Refining a minibinder against Immunity protein 22

The starting design is an 81-residue minibinder modelled against Immunity protein 22 from Bacillales. Every structure here is a prediction and every binding outcome is inferred from one; nothing has been measured.

Target sequence: MRNVVTVWGTTLQSADELADFLTPVYDEDGEVIPSGFLTASGLEWVDEDFFEVHEVQDAEARADFFMYLENEYAMNATLDRKEWPEKLTEEIGKYPHVILLYGNESRYGPINEKLFDLTEGGQEKDSPLVLLAKLVFETEER

Starting binder sequence: GIVYRHWITIFRYQGLIVRLFAERYDDGRTEFYAEVEDGDRVVRLEIDLDLPSTSRAAHPELLPELKAAAKELADAYLAAQ

Backbone model:
């Protein structure tokens, strides 16, 4: 089964901004207002329950983030590496926060399957959101 | 001891800001908790789930399950106010 983790840099700073950016709301007529994430990413829909938000601006926070990914996603074992990709390490340090969004191709209910179609780069300079990496890995089907 | 404590997600729920945290211990286990921000008050709420794995790759539903548990804790917090 293919899995994907998309890694997004964001310039948003505050807890309020981050929470609101990822959360859709409904207007008085019951219509959904797309989240800031959907608007900035160009995605039509995501399961927001799979968002992660991590602090990465200082070296200690980045070290904790990489230890988290290594231990809780098993990324070193999954990617057959002992170190993070150099590109990702450099790019993450440019942002106060990163957003992760997980997806998979499970035949029992795929999660955020459109993420496999995303291409890094091409983001607007003034956008609050930049796709930094698309990490694809395989696991055994459950 | 704790090897790391790391903020892993944030969301708004019923007017609260809810943060989820992961704590990794030197024996290899990971525990999760929520911090609920209610105006100036911040309350730590322990998440006690029987999880088959803390690996996201092995248990893709981990985050939805943690968020659902955190929302239940936040509902109980609000009801007690």

The binder lays its first strand alongside a target strand, pairing backbones at the target's Val53. A binder loop reaches the target's Tyr68 and Glu72, while the binder's helix rests on the target's Asp49 and Phe50. Each round mutates the current lead, the best design so far.

Round 1. Arginine goes in place of Ala22, in the binder's second strand, and aspartate in place of Glu61, in its helix. Ala22 grazes the target's Tyr68, and Glu61 its Phe50 and Ile111. Does the binder hold on any differently? Prediction: yes, its hold loosens, so the starting design stays. Arg22 forms a salt bridge with the target's Glu72, but binder Tyr4 loses its contacts with Glu72 and Tyr68. The arginine may crowd an occupied site, though the aspartate could also contribute.

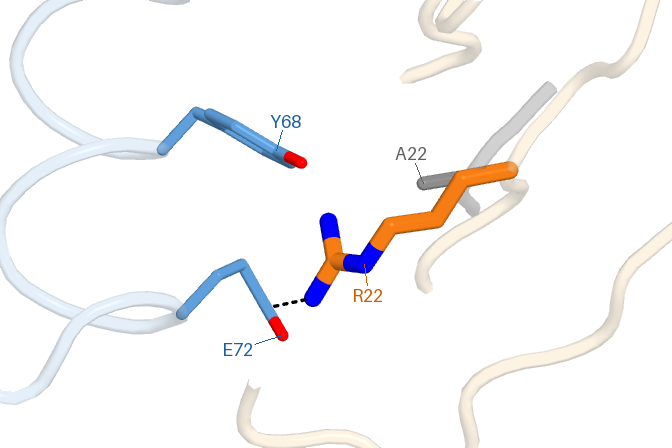
Arginine in place of Ala22 near the target's Tyr68 and Glu72, with the old side chain gray, the new one orange and target residues blue. In every panel, a dashed line is a polar contact in that particular model; the description keeps to bonds found in a majority of the models.

Round 2. Phenylalanine goes in place of Leu63, a binder helix residue that packs against the target's Phe50 and Glu52. What is the net effect on binding? Prediction: a net loss, and the mutation is dropped. Phe63 keeps the contact with Glu52 but not with Phe50. A large, rigid ring may fit this spot less well than a branched chain.

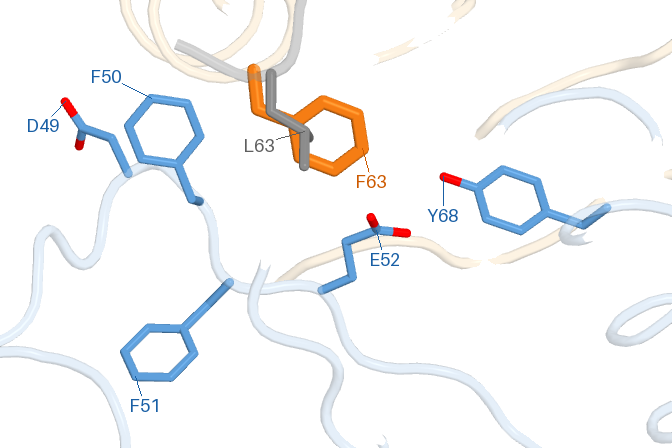
Phenylalanine in place of Leu63, near the target's Phe50 and Glu52.

Round 3. The binder takes leucine in place of Arg5, a first-strand residue that brushes the target's Asp64, and alanine in place of Pro64, which rests on the target's Asp49 and Phe50. Could you say whether this favors binding? Prediction: no, it is unfavorable, and both are discarded. Leu5 makes no lasting contact, and Ala64 reaches only Asp49. Uncovering Phe50 may be the cost, but so may removing a positive charge near an acidic surface.

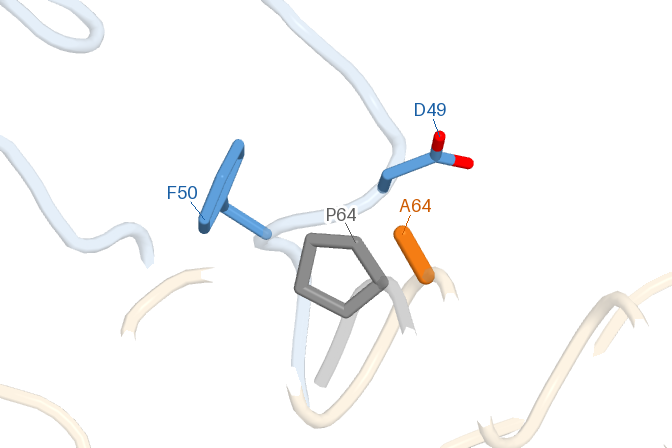
Alanine in place of Pro64, near the target's Asp49 and Phe50.

Round 4. Glutamate goes in place of Arg12, a first-strand binder residue that forms salt bridges with the target's Asp16 and Asp20. Might this variant bind more poorly? Prediction: yes, poorer binding is expected, so the arginine stays. Glu12 puts a negative charge close to Asp20, and binder Ile10 and Ile17 lose packing on the same target helix. Attraction has probably turned into repulsion.

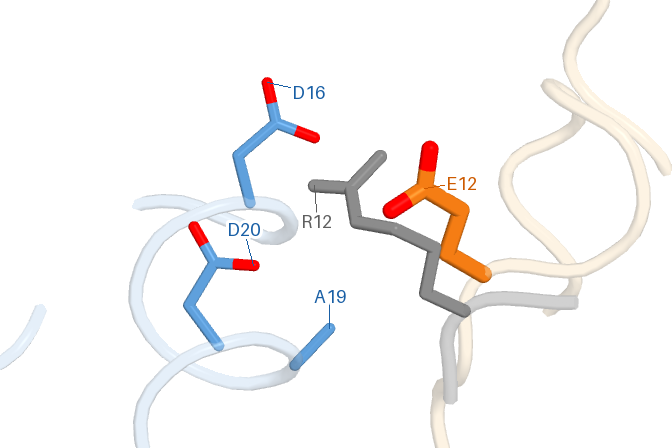
Glutamate in place of Arg12, near the target's Asp16 and Asp20.

Round 5. The binder's first strand takes methionine in place of His6 and valine in place of Ile10. His6 hydrogen-bonds to the target's His54 and packs on it and Phe65; Ile10 touches the target's Ala15, Ala19 and Val53. How would you describe the impact on binding? Prediction: positive, most likely, and this becomes the current lead. Met6 gives up the hydrogen bond but extends its packing to the target's Asp64 and Tyr68, while Val10 trades Val53 for Leu18. Flexible methionine may suit these aromatic surroundings, although either mutation could supply the gain.

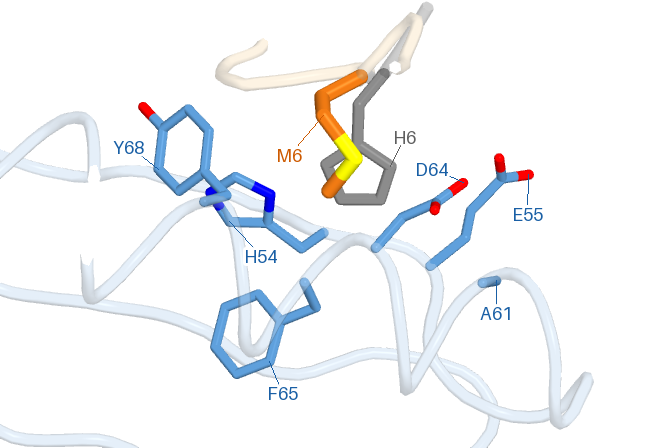
Methionine in place of His6, among the target's His54, Asp64, Phe65 and Tyr68.

Round 6. The binder takes tyrosine in place of Ile17, which packs on the target's Asp16 from the second strand, and glutamine in place of Leu63, which lies against the target's Phe50 and Glu52. What follows for target engagement? Prediction: probably much weaker engagement, so neither is kept. Tyr17 adds packing on the target's Ala19, and Gln63 adds a hydrogen bond to Glu52. These contacts do not explain the drop; partly burying a polar amide or accommodating a bulky ring might.

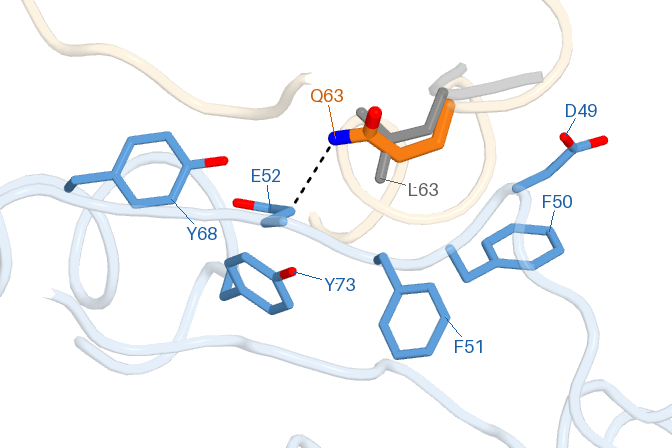
Glutamine in place of Leu63, near the target's Phe50 and Glu52.

Round 7. Leucine goes in place of Ala58, a binder loop residue with no persistent target contact in the current lead. Does the binder's grip change? Prediction: yes, it weakens, and alanine is retained. Leu58 finds no lasting contact either. Binder His59 now meets the target's Tyr68 and Glu72, while binder Arg56 loses its bonds to both and to the target's Glu52. The added bulk seems to rearrange the loop.

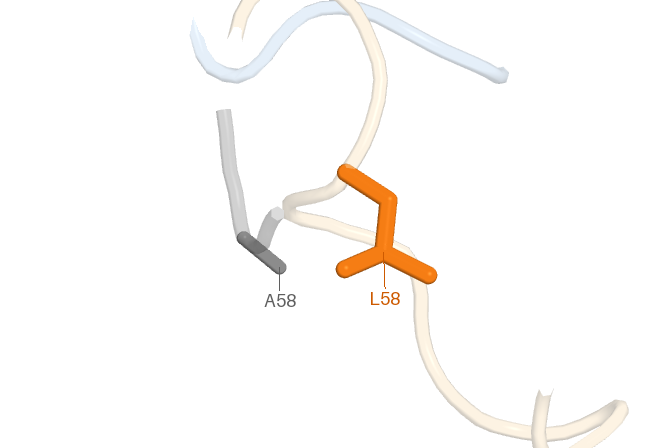
Leucine in place of Ala58, with the old binder overlaid on the new pose.

Round 8. The binder takes lysine in place of Tyr4 and asparagine in place of Ser55. Tyr4, in the first strand, packs on the target's Asp64, Met67 and Tyr68 and hydrogen-bonds to its Asn71 and Glu72; Ser55, in the loop, only skims the target around Tyr73. What is the net effect on binding? Prediction: essentially none, so the current lead stands. Lys4 forms salt bridges with the target's Glu60 and Asp64, while Asn55 stays peripheral. Charge pairing may make up for the lost aromatic contacts.

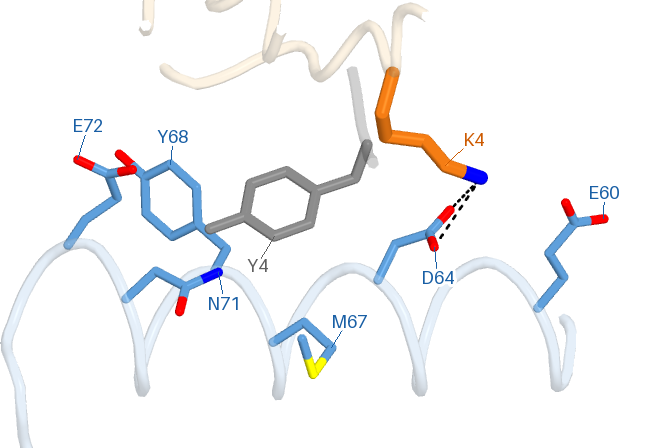
Lysine in place of Tyr4, near the target's Glu60, Asp64, Met67 and Tyr68.

Round 9. Leucine goes in place of Ala57, a binder loop residue that touches the target's Thr139. Is this a favorable change for binding? Prediction: no, it is unfavorable and is set aside. Leu57 packs on the target's Tyr68 and Glu72 instead, and binder Tyr4 and Thr30 lose their hydrogen bonds to Glu72. The larger side chain appears to disturb the polar network there.

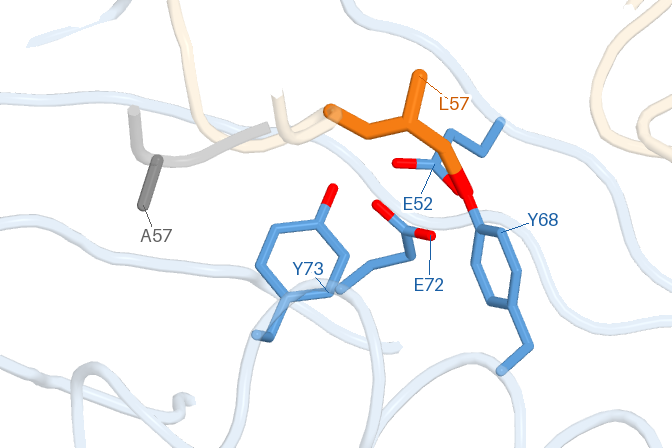
Leucine in place of Ala57 near the target's Tyr68 and Glu72, with the old binder overlaid on the new pose.

Round 10. The binder now combines leucine in place of Ala57, which touches the target's Thr139, with phenylalanine in place of Leu63, which touches its Phe50 and Glu52. Should we expect poorer binding? Prediction: yes, poorer, and the pair is dropped. Phe63 keeps both contacts this time, but Leu57 settles on the target's Glu72 and Tyr73, and binder Arg56 loses its backbone bond to Glu72. Each mutation also fares worse alone, so both may contribute.

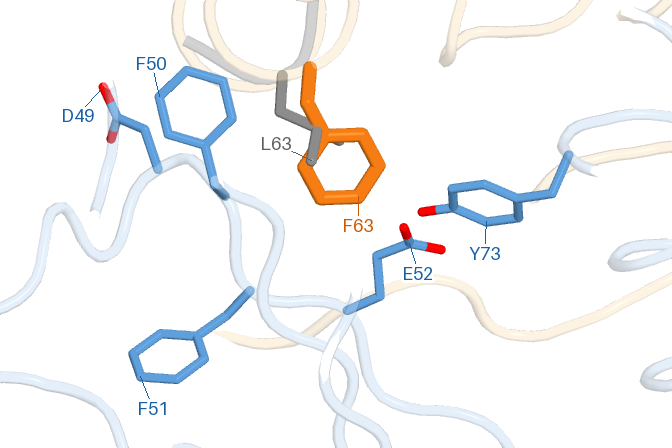
Phenylalanine in place of Leu63, near the target's Phe50, Glu52 and Tyr73.

Round 11. Glutamine goes in place of Trp7, a first-strand binder residue spread across the target's Ala15, Leu18, Val53, Glu55 and His97. What impact would you expect on binding? Prediction: most likely positive, and Gln7 joins the current lead. It gives up that packing and hydrogen-bonds to the backbone of the target's Val53. Binder Thr9 gains contact with the target's Glu52, and binder Val10 with Val53, though Val10 leaves Leu18 and Ala19. Removing the bulky ring may let the two strands sit together more comfortably.

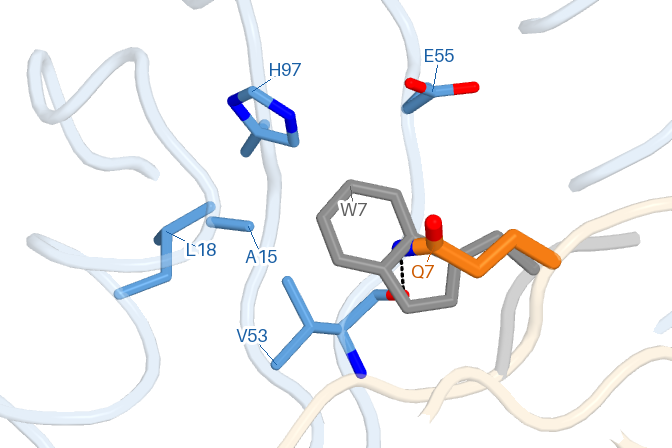
Glutamine in place of Trp7, near the target's Ala15, Leu18, Val53, Glu55 and His97.

Round 12. Valine goes in place of the binder's Leu63, still packed against the target's Phe50 and Glu52. What is the consequence for engagement? Prediction: probably no change, so leucine stays. Val63 touches Glu52 but not Phe50. Since this loss is tolerated, phenylalanine's trouble in round 2 probably has more to do with bulk or shape than with the missing Phe50 contact.

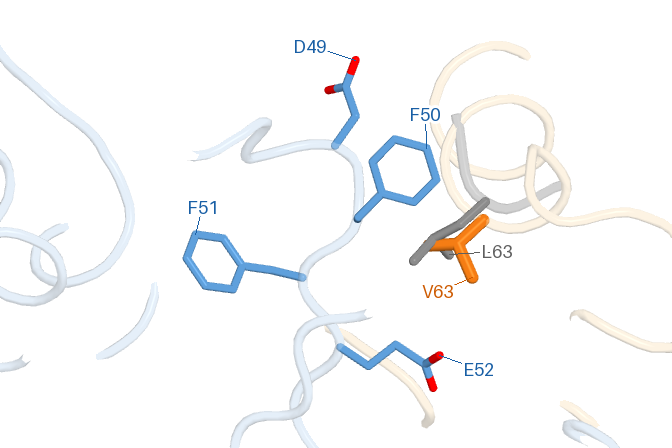
Valine in place of Leu63, near the target's Phe50 and Glu52.

Round 13. Leucine in place of Ala57 is tried on the lead carrying Gln7, where the binder's alanine still touches the target's Thr139. Does the binder hold on differently? Prediction: yes, less firmly, and alanine remains. Leu57 has no stable target contact. As in round 7, binder His59 moves onto the target's Tyr68 and Glu72, and binder Arg56 loses its bonds to the target's Glu52 and Tyr68. Bulk again seems to unsettle the loop.

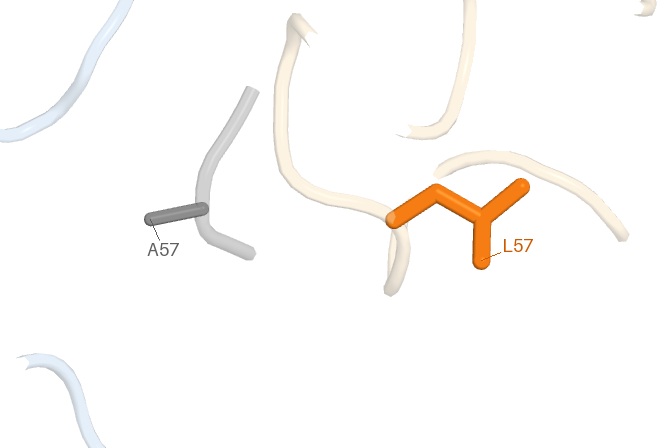
Leucine in place of Ala57, with the old binder overlaid on the new pose.

Round 14. Proline goes in place of the binder's Tyr4, which packs on the target's Asp64, Met67 and Tyr68 and hydrogen-bonds to its Glu72. What is the net result for binding? Prediction: a net loss, so tyrosine stays. Pro4 makes no sustained contact, and binder Val3 leaves Met67. Unlike lysine, proline offers nothing in exchange, and its lack of a backbone amide hydrogen may also distort the strand.

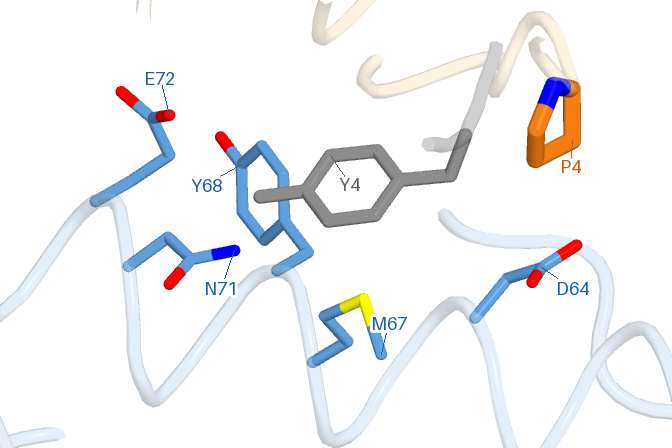
Proline in place of Tyr4, near the target's Asp64, Met67, Tyr68 and Glu72.

Round 15. The binder takes arginine in place of Gln7, which bonds to the backbone of the target's Val53, and glutamate in place of Arg56. That loop arginine forms a salt bridge with the target's Glu52, hydrogen-bonds to its Tyr68 and Glu72, and packs on its Tyr73. Does this favor binding? Prediction: no, it is strongly unfavorable, and both are rejected. The variant cannot be placed reliably on the target, so its contacts are unknown. Reversing a charge beside two target glutamates is a plausible cause, but Arg7 may share the blame.

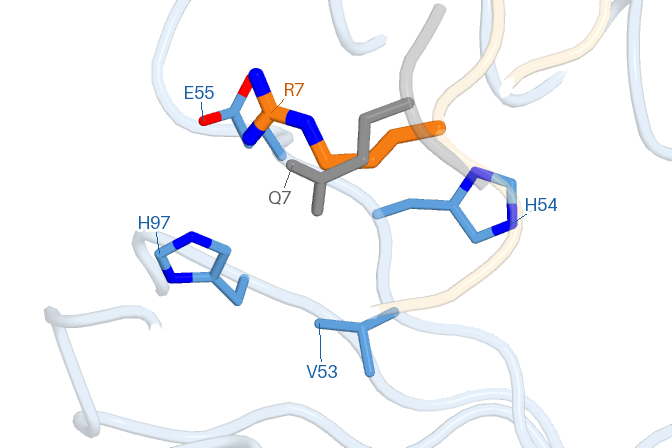
Arginine in place of Gln7 near the target's Val53, His54, Glu55 and His97, with the variant overlaid on the earlier design's pose.

Round 16. Leucine goes in place of the binder's Met6, which packs on the target's Asp64, Phe65 and Tyr68. Might binding be poorer? Prediction: no, it should be similar, and methionine is kept. Leu6 packs only on Tyr68, while binder Ala22 gains contact with that ring too. Either nonpolar side chain seems adequate here.

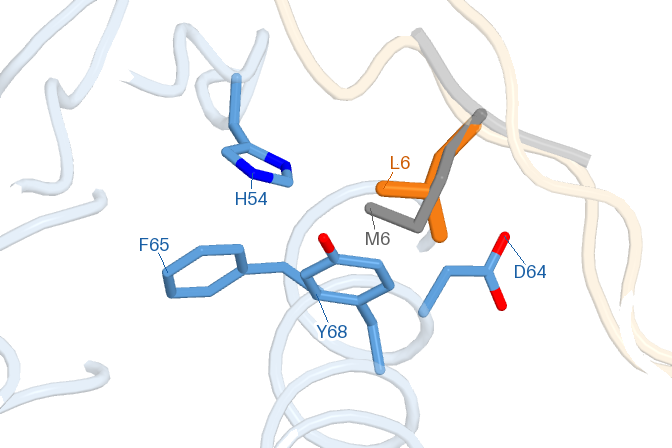
Leucine in place of Met6, near the target's His54, Asp64, Phe65 and Tyr68.

The best design is the one from round 11, carrying Met6, Gln7 and Val10. It has a confidently modelled interface and is predicted to bind better than the starting design.

Final binder sequence: GIVYRMQITVFRYQGLIVRLFAERYDDGRTEFYAEVEDGDRVVRLEIDLDLPSTSRAAHPELLPELKAAAKELADAYLAAQ

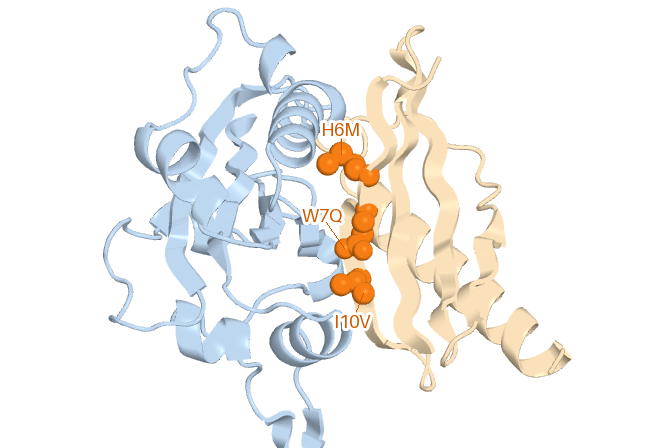
The final complex, with the target pale blue, the binder pale orange and the side chains that differ from the start as orange spheres.

The predictions favor a binder whose first strand pairs with the target's Val53 through Ile8 and Thr9. Along that strand, they favor methionine or leucine at position 6 against the target's Tyr68, and glutamine over tryptophan at 7; valine at 10 is supported only in combination. Binder position 4 seems to need a side chain that reaches the target's helix, either tyrosine or possibly lysine.

On this acidic surface, the models favor keeping binder Arg12 opposite Asp16 and Asp20 and, less directly, binder Arg56 opposite Glu52. They also favor alanines at 57 and 58 in the binder's loop, leucine or valine at 63 in its helix, and probably proline at 64. The changes to avoid are glutamate facing the target's acids, proline at 4, bulk in the loop and phenylalanine at 63. Added contacts alone are a poor guide, particularly when they displace existing bonds to the target's Tyr68 and Glu72.